# A nanobody against an InsJ-like helix-turn-helix protein

The binder covers a mostly acidic helical surface and a neighbouring patch of strands and loop, where leucines and phenylalanines offer hydrophobic contact. This surface belongs to the insertion element IS150 protein InsJ-like helix-turn-helix domain-containing protein of a Candidatus Woesearchaeota archaeon. Every structure and outcome here is a computed prediction, untested by experiment.

Target sequence: MPIIQTEADRLISLVDTKGKISAGEAAKILGISPRQVEEWADFLEHHGIINLKLNFFNLKLISKKGQA

Starting nanobody: QVQLQESGGGLVQAGGSLTLSCAVSGLTLSRASAGWFRQAPGKEREFVAAINARGSNTYYTDSVKGRFTISRDNAKNTVFLQMNSLKPEDTAVYYCAAADRLYLTDPRDPGKVDYWGQGTQVTVSS

Here is the predicted structure of the unmutated complex.
């Protein structure tokens, strides 16, 4: 049985793999609602785990990896 | 059940001002995005203004920038549209809109609005 990651862990891994990903694309890949991705994105950004950028109607989740 | 009730519409002369209000029940505005759309006779409903759940981001269609201001009062669960320097081309039915999203959704993407008000008429005479 493979180790089952939480939704939040899967989102972090996806963001770090992509570097930057829209909330809509992340929702499609993870099979969860855009609202749930937004809830996780707010939580992860508040705890300093990812960055967010909102450009008009496009919310981007941005990896913090690669910064010194 | 979510209900959006607009008020504040009416007849105003060009150059005048109006404030529209949208009282929301069944949905907590601090956890939702909201906006205003308008529809002139014979035209498609068009985006006017939007505000995200945190209130930190607002967007306006180009024709209203600098004249209209969207805001909200979370304690009253109410969204406002302050309309200044009104022009005859602003004449339309104005609709309050809300979505079960923390961030603004693209109004060009079908089905992004979850709840609509019944509309309030704004008529701007020359």
């Amino acid at each position: 049985m493979p180790i089952i990651q939480t939704e939040a862990d899967r989102l972090i891994s996806l963001v770090d793999t992509k570097g930057k990903i829209s909330a809509g694309e992340a929702a499609k890949i993870l099979g969860i609602s855009p609202r749930q991705v937004e809830e996780w994105a707010d939580f992860l950004e508040h705890h300093g785990i990812i960055n967010l950028k909102l450009n008009f109607f496009n919310l981007k989740l941005i990896s913090k990896k690669g910064q010194a | 059940q979510v209900q959006l009730q607009e008020s504040g519409g009416g007849l105003v002369q060009a150059g005048g001002s109006l404030t529209l209000s949208c009282a929301v029940s069944g949905l907590t505005l601090s956890r939702a995005s909201a906006g205003w759309f308008r529809q002139a006779p014979g035209k498609e409903r068009e985006f006017v203004a939007a505000i995200n759940a945190r209130g930190s981001n607002t967007y306006y269609t180009d024709s209203v920038k600098g004249r209209f201001t969207i805001s909200r009062d979370n304690a009253k669960n109410t969204v406002f549209l302050q309309m200044n320097s009104l022009k005859p081309e602003d004449t339309a039915v104005y609709y309050c809109a809300a979505a079960d999203r923390l961030y603004l959704t693209d109004p060009r993407d079908p089905g992004k609005v979850d709840y609509w008000g019944q509309g309030t008429q704004v008529t701007v005479s020359s």

Residues are numbered sequentially along each chain, without an antibody numbering scheme. Each trial makes replacements in the nanobody and is compared with the template, meaning the best design so far.

## CDR3 and the charged helical surface

Problem 1. Binder Leu102 rests against target Arg35, Glu38 and Glu39, and its backbone hydrogen-bonds to Glu38. Is changing leucine 102 to phenylalanine likely to strengthen binding?

Solution. No, it probably weakens it, and the template stays. The variant cannot be placed reliably on the target. A larger, rigid ring may fit poorly where leucine nestles among the long helical side chains.

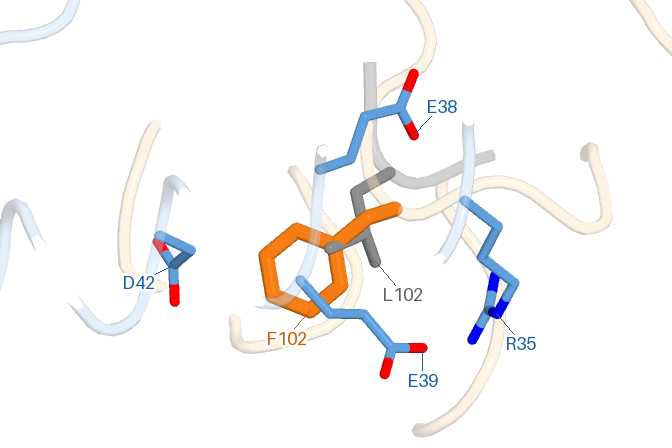
Leucine 102 to phenylalanine near target Arg35, Glu38, Glu39 and Asp42, with the old side chain gray, the new one orange and target residues blue. Here and below, any dashes link polar atoms that lie close in one sampled model; the description keeps to bonds found in a majority of the models.

Problem 2. Binder Lys112 in CDR3 has no lasting contact with the target. Does changing lysine 112 to alanine leave predicted binding unchanged?

Solution. No, predicted binding goes up, and this variant becomes the template. Ala112 makes no steady contact either, so the contacts do not explain the gain. An indirect effect on the loop's shape is possible.

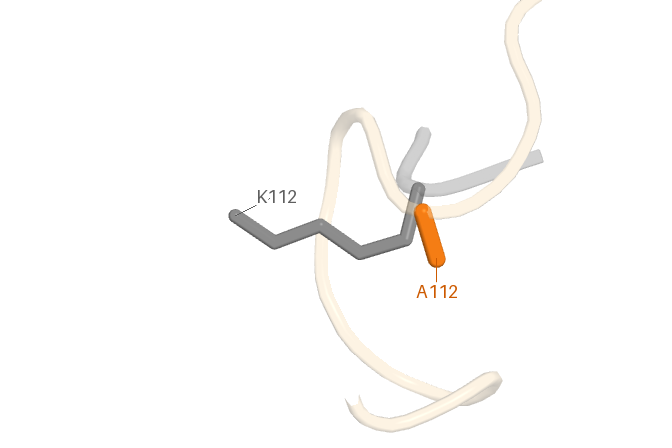
Lysine 112 to alanine, with no target residue near enough to draw.

Problem 3. Binder Asp100 forms a salt bridge with target Arg35, while Leu104 leans on target Phe57 and Thr105 just grazes it. What's the verdict on changing aspartate 100 to glutamate, leucine 104 to aspartate and threonine 105 to alanine?

Solution. Strongly unfavourable, with much weaker predicted binding and no dependable bound arrangement. The template is kept. Putting a carboxylate in place of a leucine beside an aromatic ring is a plausible cost, but the three replacements cannot be judged separately.

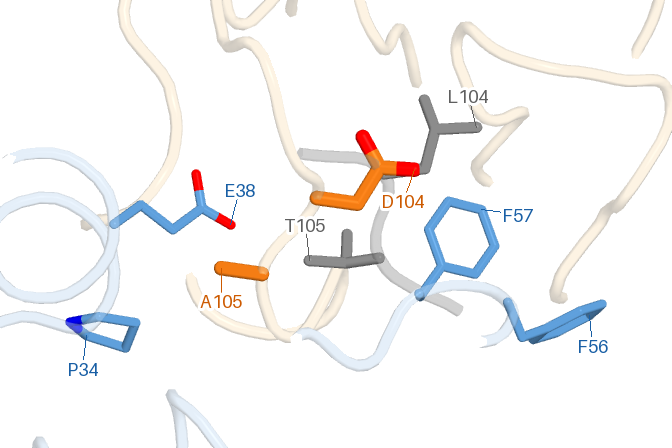
Leucine 104 to aspartate and threonine 105 to alanine, with target Pro34, Glu38, Phe56 and Phe57.

## Around the target's phenylalanine loop

Problem 4. Binder Tyr59 in CDR2 lies against target Phe56 and Phe57. Could you tell me whether changing tyrosine 59 to leucine loses or gains predicted affinity relative to the template?

Solution. It loses predicted affinity and is set aside. Binder Leu59 keeps the contact with target Phe57 but no longer touches Phe56. In this binding orientation, the smaller side chain seems unable to span both rings.

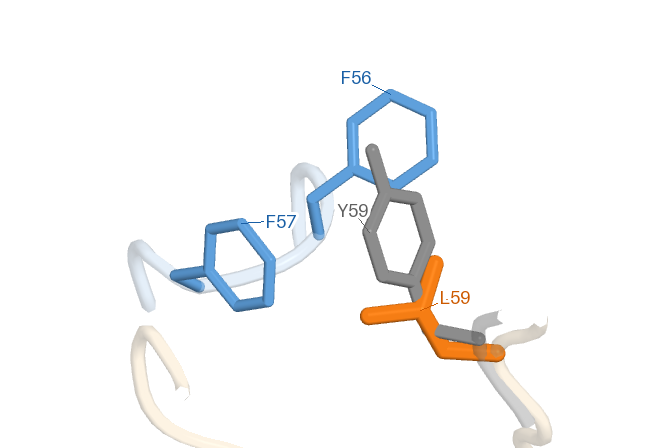
Tyrosine 59 to leucine beside target Phe56 and Phe57.

Problem 5. Binder Tyr59 touches both of those phenylalanines, and Leu102 meets target Arg35, Glu38 and Glu39. Binder Tyr103 contacts target Glu38, Asp42, Leu54 and Leu59, with a hydrogen bond to Asp42. If you changed tyrosine 59 to alanine, leucine 102 to tyrosine and tyrosine 103 to arginine, what would you anticipate?

Solution. A steep predicted decline, so the template stands. No convincing complex emerges. Arginine might seem suited to an acidic surface, but it probably replaces a ring poorly against leucines. With three contact residues altered, no single one can take the blame.

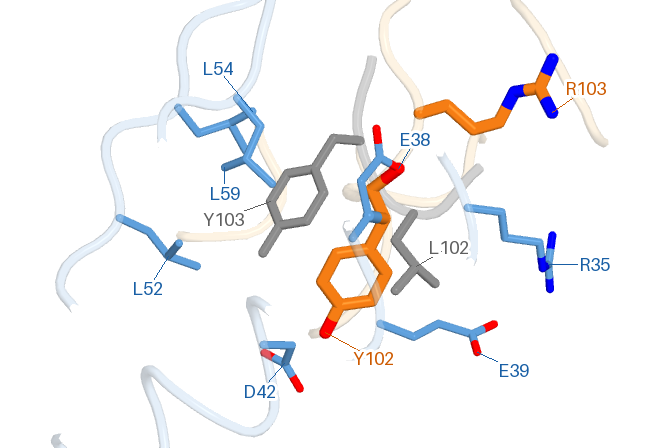
Leucine 102 to tyrosine and tyrosine 103 to arginine, with target Arg35, Glu38, Glu39, Asp42, Leu52, Leu54 and Leu59.

Problem 6. Binder Asp100 pairs with target Arg35, and binder Arg108 has no steady partner on the target. Is changing aspartate 100 to arginine and arginine 108 to tyrosine likely to strengthen binding?

Solution. No, it probably weakens it greatly, and neither replacement is kept. The binder's position becomes uncertain. Reversing the charge at 100 would turn attraction to target Arg35 into repulsion, a reasonable suspect that this trial does not isolate.

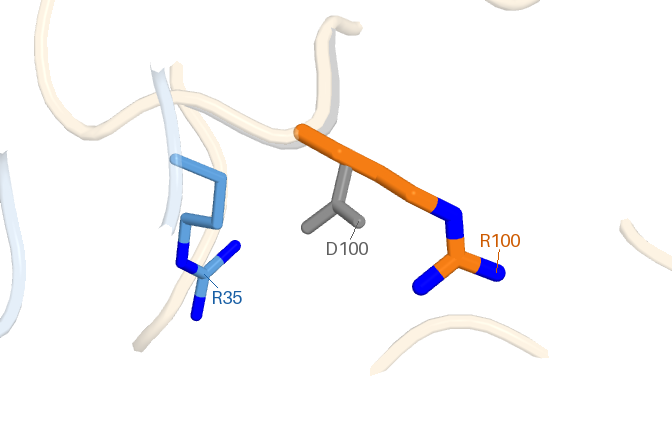
Aspartate 100 to arginine near target Arg35, with the variant laid onto the template's pose.

Problem 7. Binder Tyr59 sits against target Phe56 and Phe57, while binder Arg108 and Asp109 make no regular target contacts. Does changing tyrosine 59 to leucine, arginine 108 to tyrosine and aspartate 109 to asparagine leave predicted binding unchanged?

Solution. No, predicted binding goes up, and all three enter the template. The binder shifts on the target. Its Leu59 now meets target Leu54, Asn55 and Phe56, and both Tyr108 and framework Phe47 settle against that same phenylalanine. Binder Asn109 has no steady contact.

Binder Arg54 gains a salt bridge to target Glu45 and a hydrogen bond to His46. Target Arg35 loses its salt bridge with binder Asp100 and its backbone hydrogen bond with Arg31, but also the close approach of Arg31's like charge. Enclosing the hydrophobic target Phe56 may drive the gain. Leucine 59 alone is unfavourable in trial 4, so its value appears to depend on the accompanying replacements.

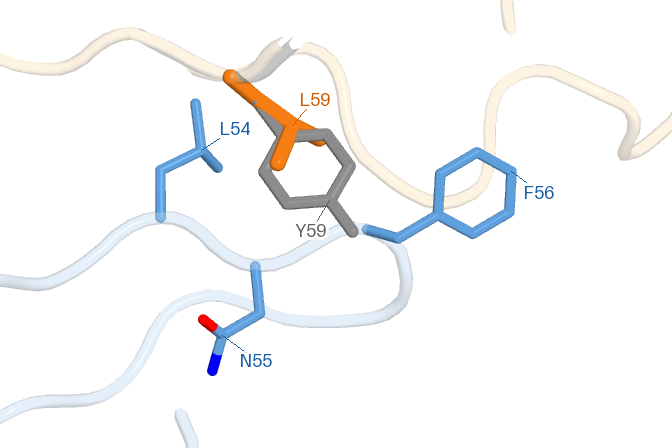
Tyrosine 59 to leucine with target Leu54, Asn55 and Phe56, the old binder laid onto the new pose.

## Side chains facing the helical surface and strands

Problem 8. Binder Leu102 now contacts target Glu39 and Asp42, Thr105 touches target Asn58, and Tyr108 rests on target Phe56. What's the verdict on changing leucine 102 to tyrosine, threonine 105 to isoleucine and tyrosine 108 to asparagine?

Solution. Very unfavourable: predicted binding is far weaker, and the template remains. The prediction settles on no trustworthy placement. A ring at 102 echoes trial 1, isoleucine lacks threonine's hydroxyl, and asparagine offers little hydrophobic surface. Any of these could contribute.

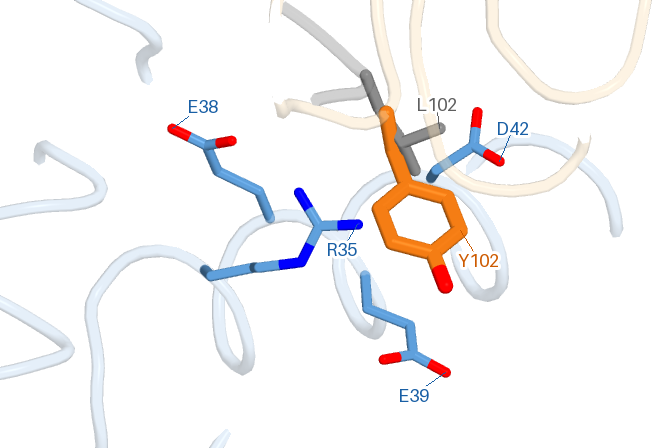
Leucine 102 to tyrosine with target Arg35, Glu38, Glu39 and Asp42.

Problem 9. Binder Tyr103 reaches target Glu38, Asp42, Leu54 and Leu59 and hydrogen-bonds to Asp42. Does changing tyrosine 103 to valine lose or gain predicted affinity relative to the template?

Solution. It loses predicted affinity and is not carried forward. Val103 retains target Glu38 and Leu59 but loses Leu54 and Asp42. Binder Asn57, Arg101 and Thr105 pick up contacts, while others disappear, including the salt bridge from binder Arg54 to target Glu45. Valine is probably too short to fill the space between helix and strand, and it has no hydroxyl.

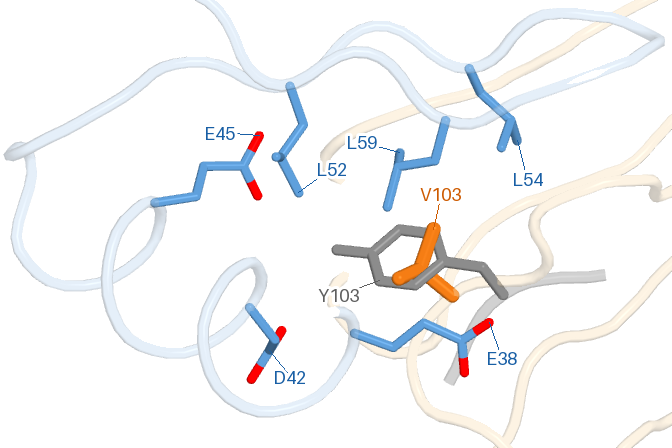
Tyrosine 103 to valine among target Glu38, Asp42, Glu45, Leu52, Leu54 and Leu59.

Problem 10. Binder Leu59 lies along target Leu54, Asn55 and Phe56. If you changed leucine 59 to phenylalanine, what outcome would you anticipate?

Solution. A large predicted decline, with no reliable docking, so leucine stays. Tyrosine serves well here in the original orientation, which rules out a general dislike of rings. The shifted interface may simply leave too little room for one.

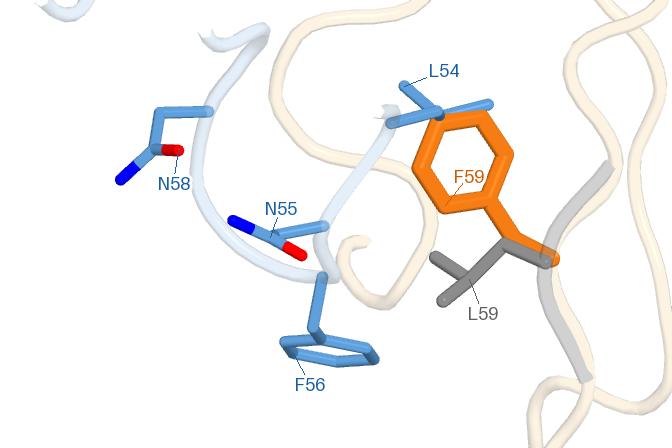
Leucine 59 to phenylalanine, laid onto the template's pose, with target Leu54, Asn55, Phe56 and Asn58.

Problem 11. Binder Leu102 touches the acidic target residues Glu39 and Asp42. Is changing leucine 102 to arginine likely to strengthen binding?

Solution. No, it probably weakens it severely, and the template is unchanged. Arg102 keeps both contacts and adds a salt bridge to target Asp42. However, binder Arg31 loses its salt bridge to target Glu39, and binder Asn57 loses its hydrogen bond to target Glu45. Like the rings tried here, arginine is larger than leucine and may disturb the surrounding fit despite its complementary charge.

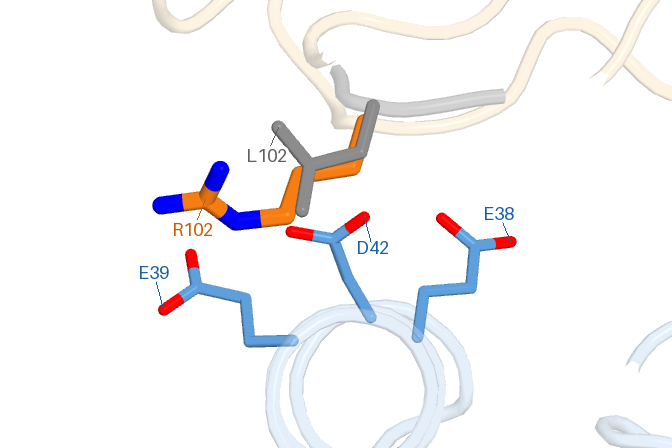
Leucine 102 to arginine beside target Glu38, Glu39 and Asp42.

## Across the three binding loops

Problem 12. Binder Ser33 in CDR1 makes no persistent target contact. Does changing serine 33 to alanine leave predicted binding unchanged?

Solution. No, predicted binding goes up, and alanine joins the template. Ala33 has no steady contact either. The variant even loses the salt bridge from binder Arg54 to target Glu45 and the hydrogen bond from binder Tyr103 to target Asp42, so the contacts leave this gain unexplained.

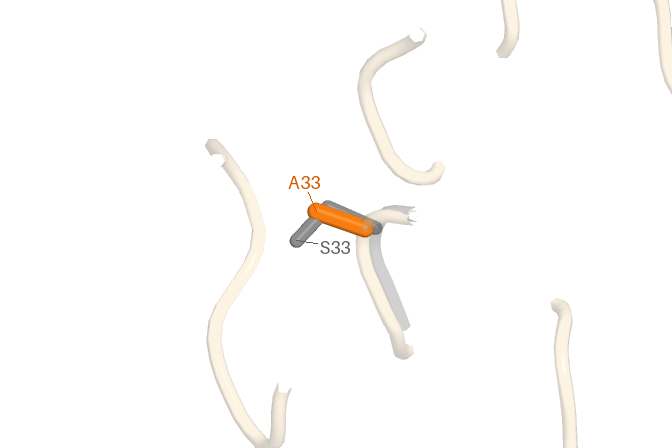
Serine 33 to alanine, with no target residue within drawing range.

Problem 13. Binder Asp106 makes a backbone-to-backbone hydrogen bond with target Phe56 and touches Phe57, while binder Pro107 rests on Phe56. What's the verdict on changing aspartate 106 to glutamate and proline 107 to leucine?

Solution. Favourable: predicted binding improves, and both pass into the template. Glu106 keeps the backbone bond but leaves target Phe57. Leu107 still touches target Phe56 and adds its own backbone bond to it. Unlike proline, leucine has an amide hydrogen to donate, which may help, though neither replacement is tested alone.

The two interactions lost in trial 12 return, and binder Arg54 settles against target Asp42. Binder Arg54 gives up its hydrogen bond to target His46, and binder Leu59 its contact with target Phe56.

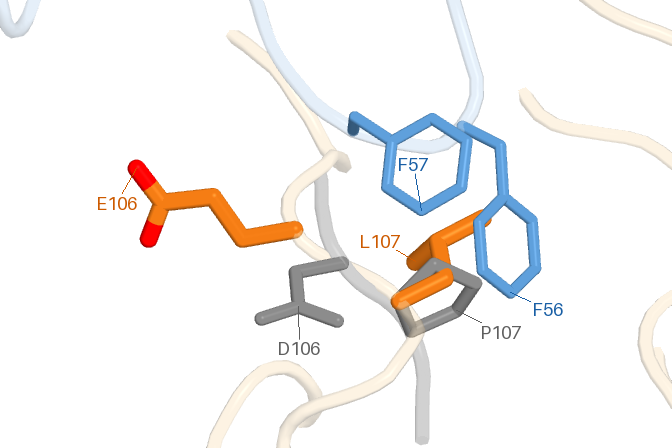
Aspartate 106 to glutamate and proline 107 to leucine, with target Phe56 and Phe57.

Problem 14. Binder Asn57 hydrogen-bonds to target Glu45 and touches Leu54. Binder Tyr103 contacts target Glu38, Asp42, Leu52, Leu54 and Leu59, hydrogen-bonding to Asp42. Does changing asparagine 57 to glycine and tyrosine 103 to lysine lose or gain predicted affinity?

Solution. It loses a great deal of predicted affinity, and both replacements are dropped. No well-defined complex is found. Glycine removes a bonding side chain and lysine lacks the ring's broad surface, so either or both could be responsible.

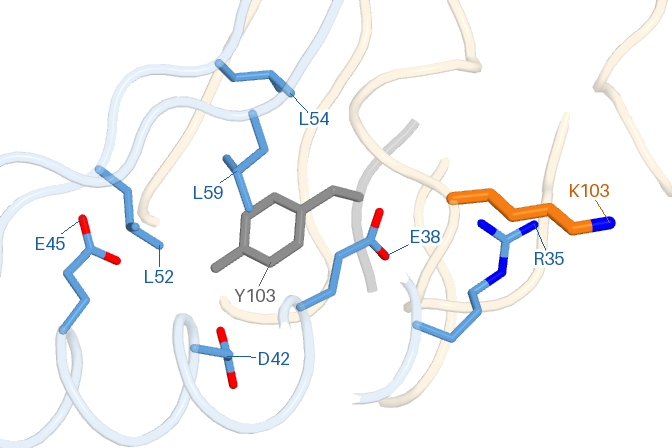
Tyrosine 103 to lysine, laid onto the template's pose, with target residues including Glu38, Asp42, Leu52, Leu54 and Leu59.

Problem 15. Binder Tyr103 still spans target Glu38, Asp42 and the three strand leucines. If you changed only tyrosine 103 to tryptophan, what would you anticipate?

Solution. A sharp predicted decline, so tyrosine is retained. The variant's placement is unreliable. Tryptophan is aromatic but bulkier, and it lacks the hydroxyl suited to target Asp42. Together with the valine result, this suggests a site sensitive to size and shape.

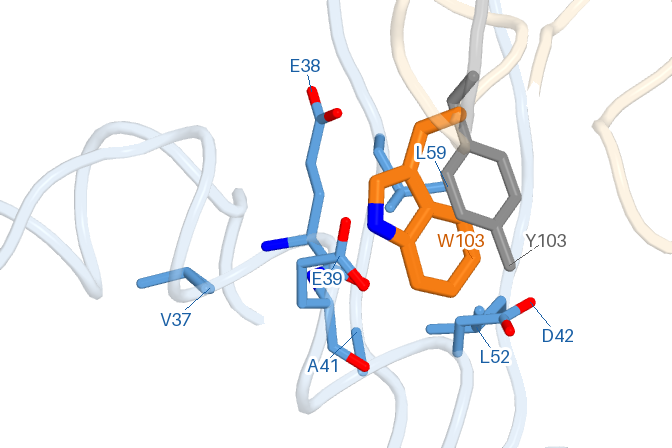
Tyrosine 103 to tryptophan, laid onto the template's pose, with target residues including Glu38, Ala41, Asp42, Leu52 and Leu59.

Problem 16. Binder Arg31 forms a salt bridge with target Glu39. Binder Arg101 forms one with target Glu38 while lying against the like-charged Arg35. Is changing arginine 31 to leucine and arginine 101 to threonine likely to strengthen binding?

Solution. No, it probably weakens it greatly, and the template holds. The bound arrangement becomes doubtful. Losing both salt bridges plausibly outweighs any relief of repulsion from target Arg35, though each arginine's share is unknown.

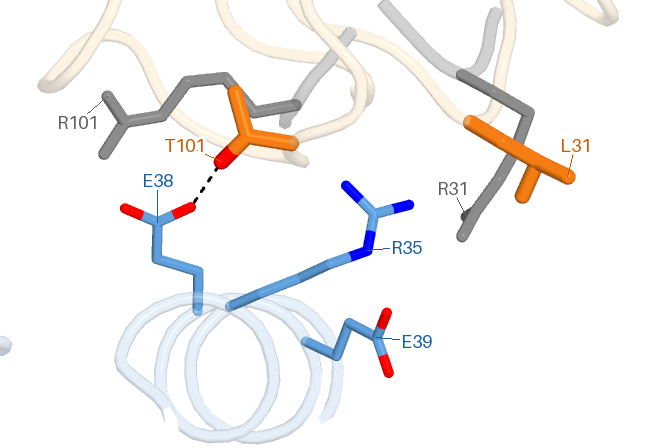
Arginine 31 to leucine and arginine 101 to threonine, with target Arg35, Glu38 and Glu39.

## The whole interface

The best design is the template from trial 13. It carries Ala33, Leu59, Glu106, Leu107, Tyr108, Asn109 and Ala112, and is predicted to bind far better than the start, through a confidently modelled interface.

Final sequence: QVQLQESGGGLVQAGGSLTLSCAVSGLTLSRAAAGWFRQAPGKEREFVAAINARGSNTLYTDSVKGRFTISRDNAKNTVFLQMNSLKPEDTAVYYCAAADRLYLTELYNPGAVDYWGQGTQVTVSS

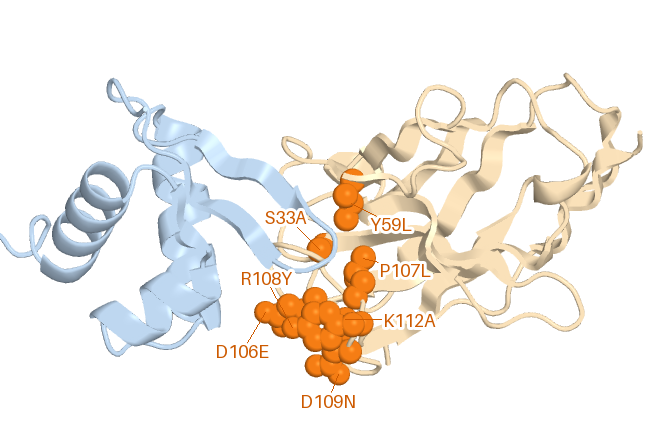
The final complex, with the target pale blue, the binder pale orange and side chains that differ from the start as orange spheres.

On the helical surface, the predictions favor binder arginines at 31, 54 and 101, which pair with target Glu39, with Asp42 and Glu45, and with Glu38, respectively. Binder Ser56 and Asn57 add hydrogen bonds to target Glu45. Between helix and strands they favor tyrosine at 103, offering a ring to the target's leucines and a hydroxyl to Asp42, with a compact leucine beside it at 102.

Around target Phe56 they favor hydrophobic cover from binder Phe47, Leu107 and Tyr108, supported by backbone bonds from 106 and 107. Binder Leu59 fits the adjoining strand, and Thr105 bonds to the backbone of target Asn55 and Asn58. Alanines at 33 and 112 are favored without any steady contact.

The predictions argue against larger side chains at 102, substitutes for Tyr103, phenylalanine at 59 in the shifted pose, and removing Arg31 and Arg101 together. Even on this acidic surface, they favor added positive charge less than a side chain that fits.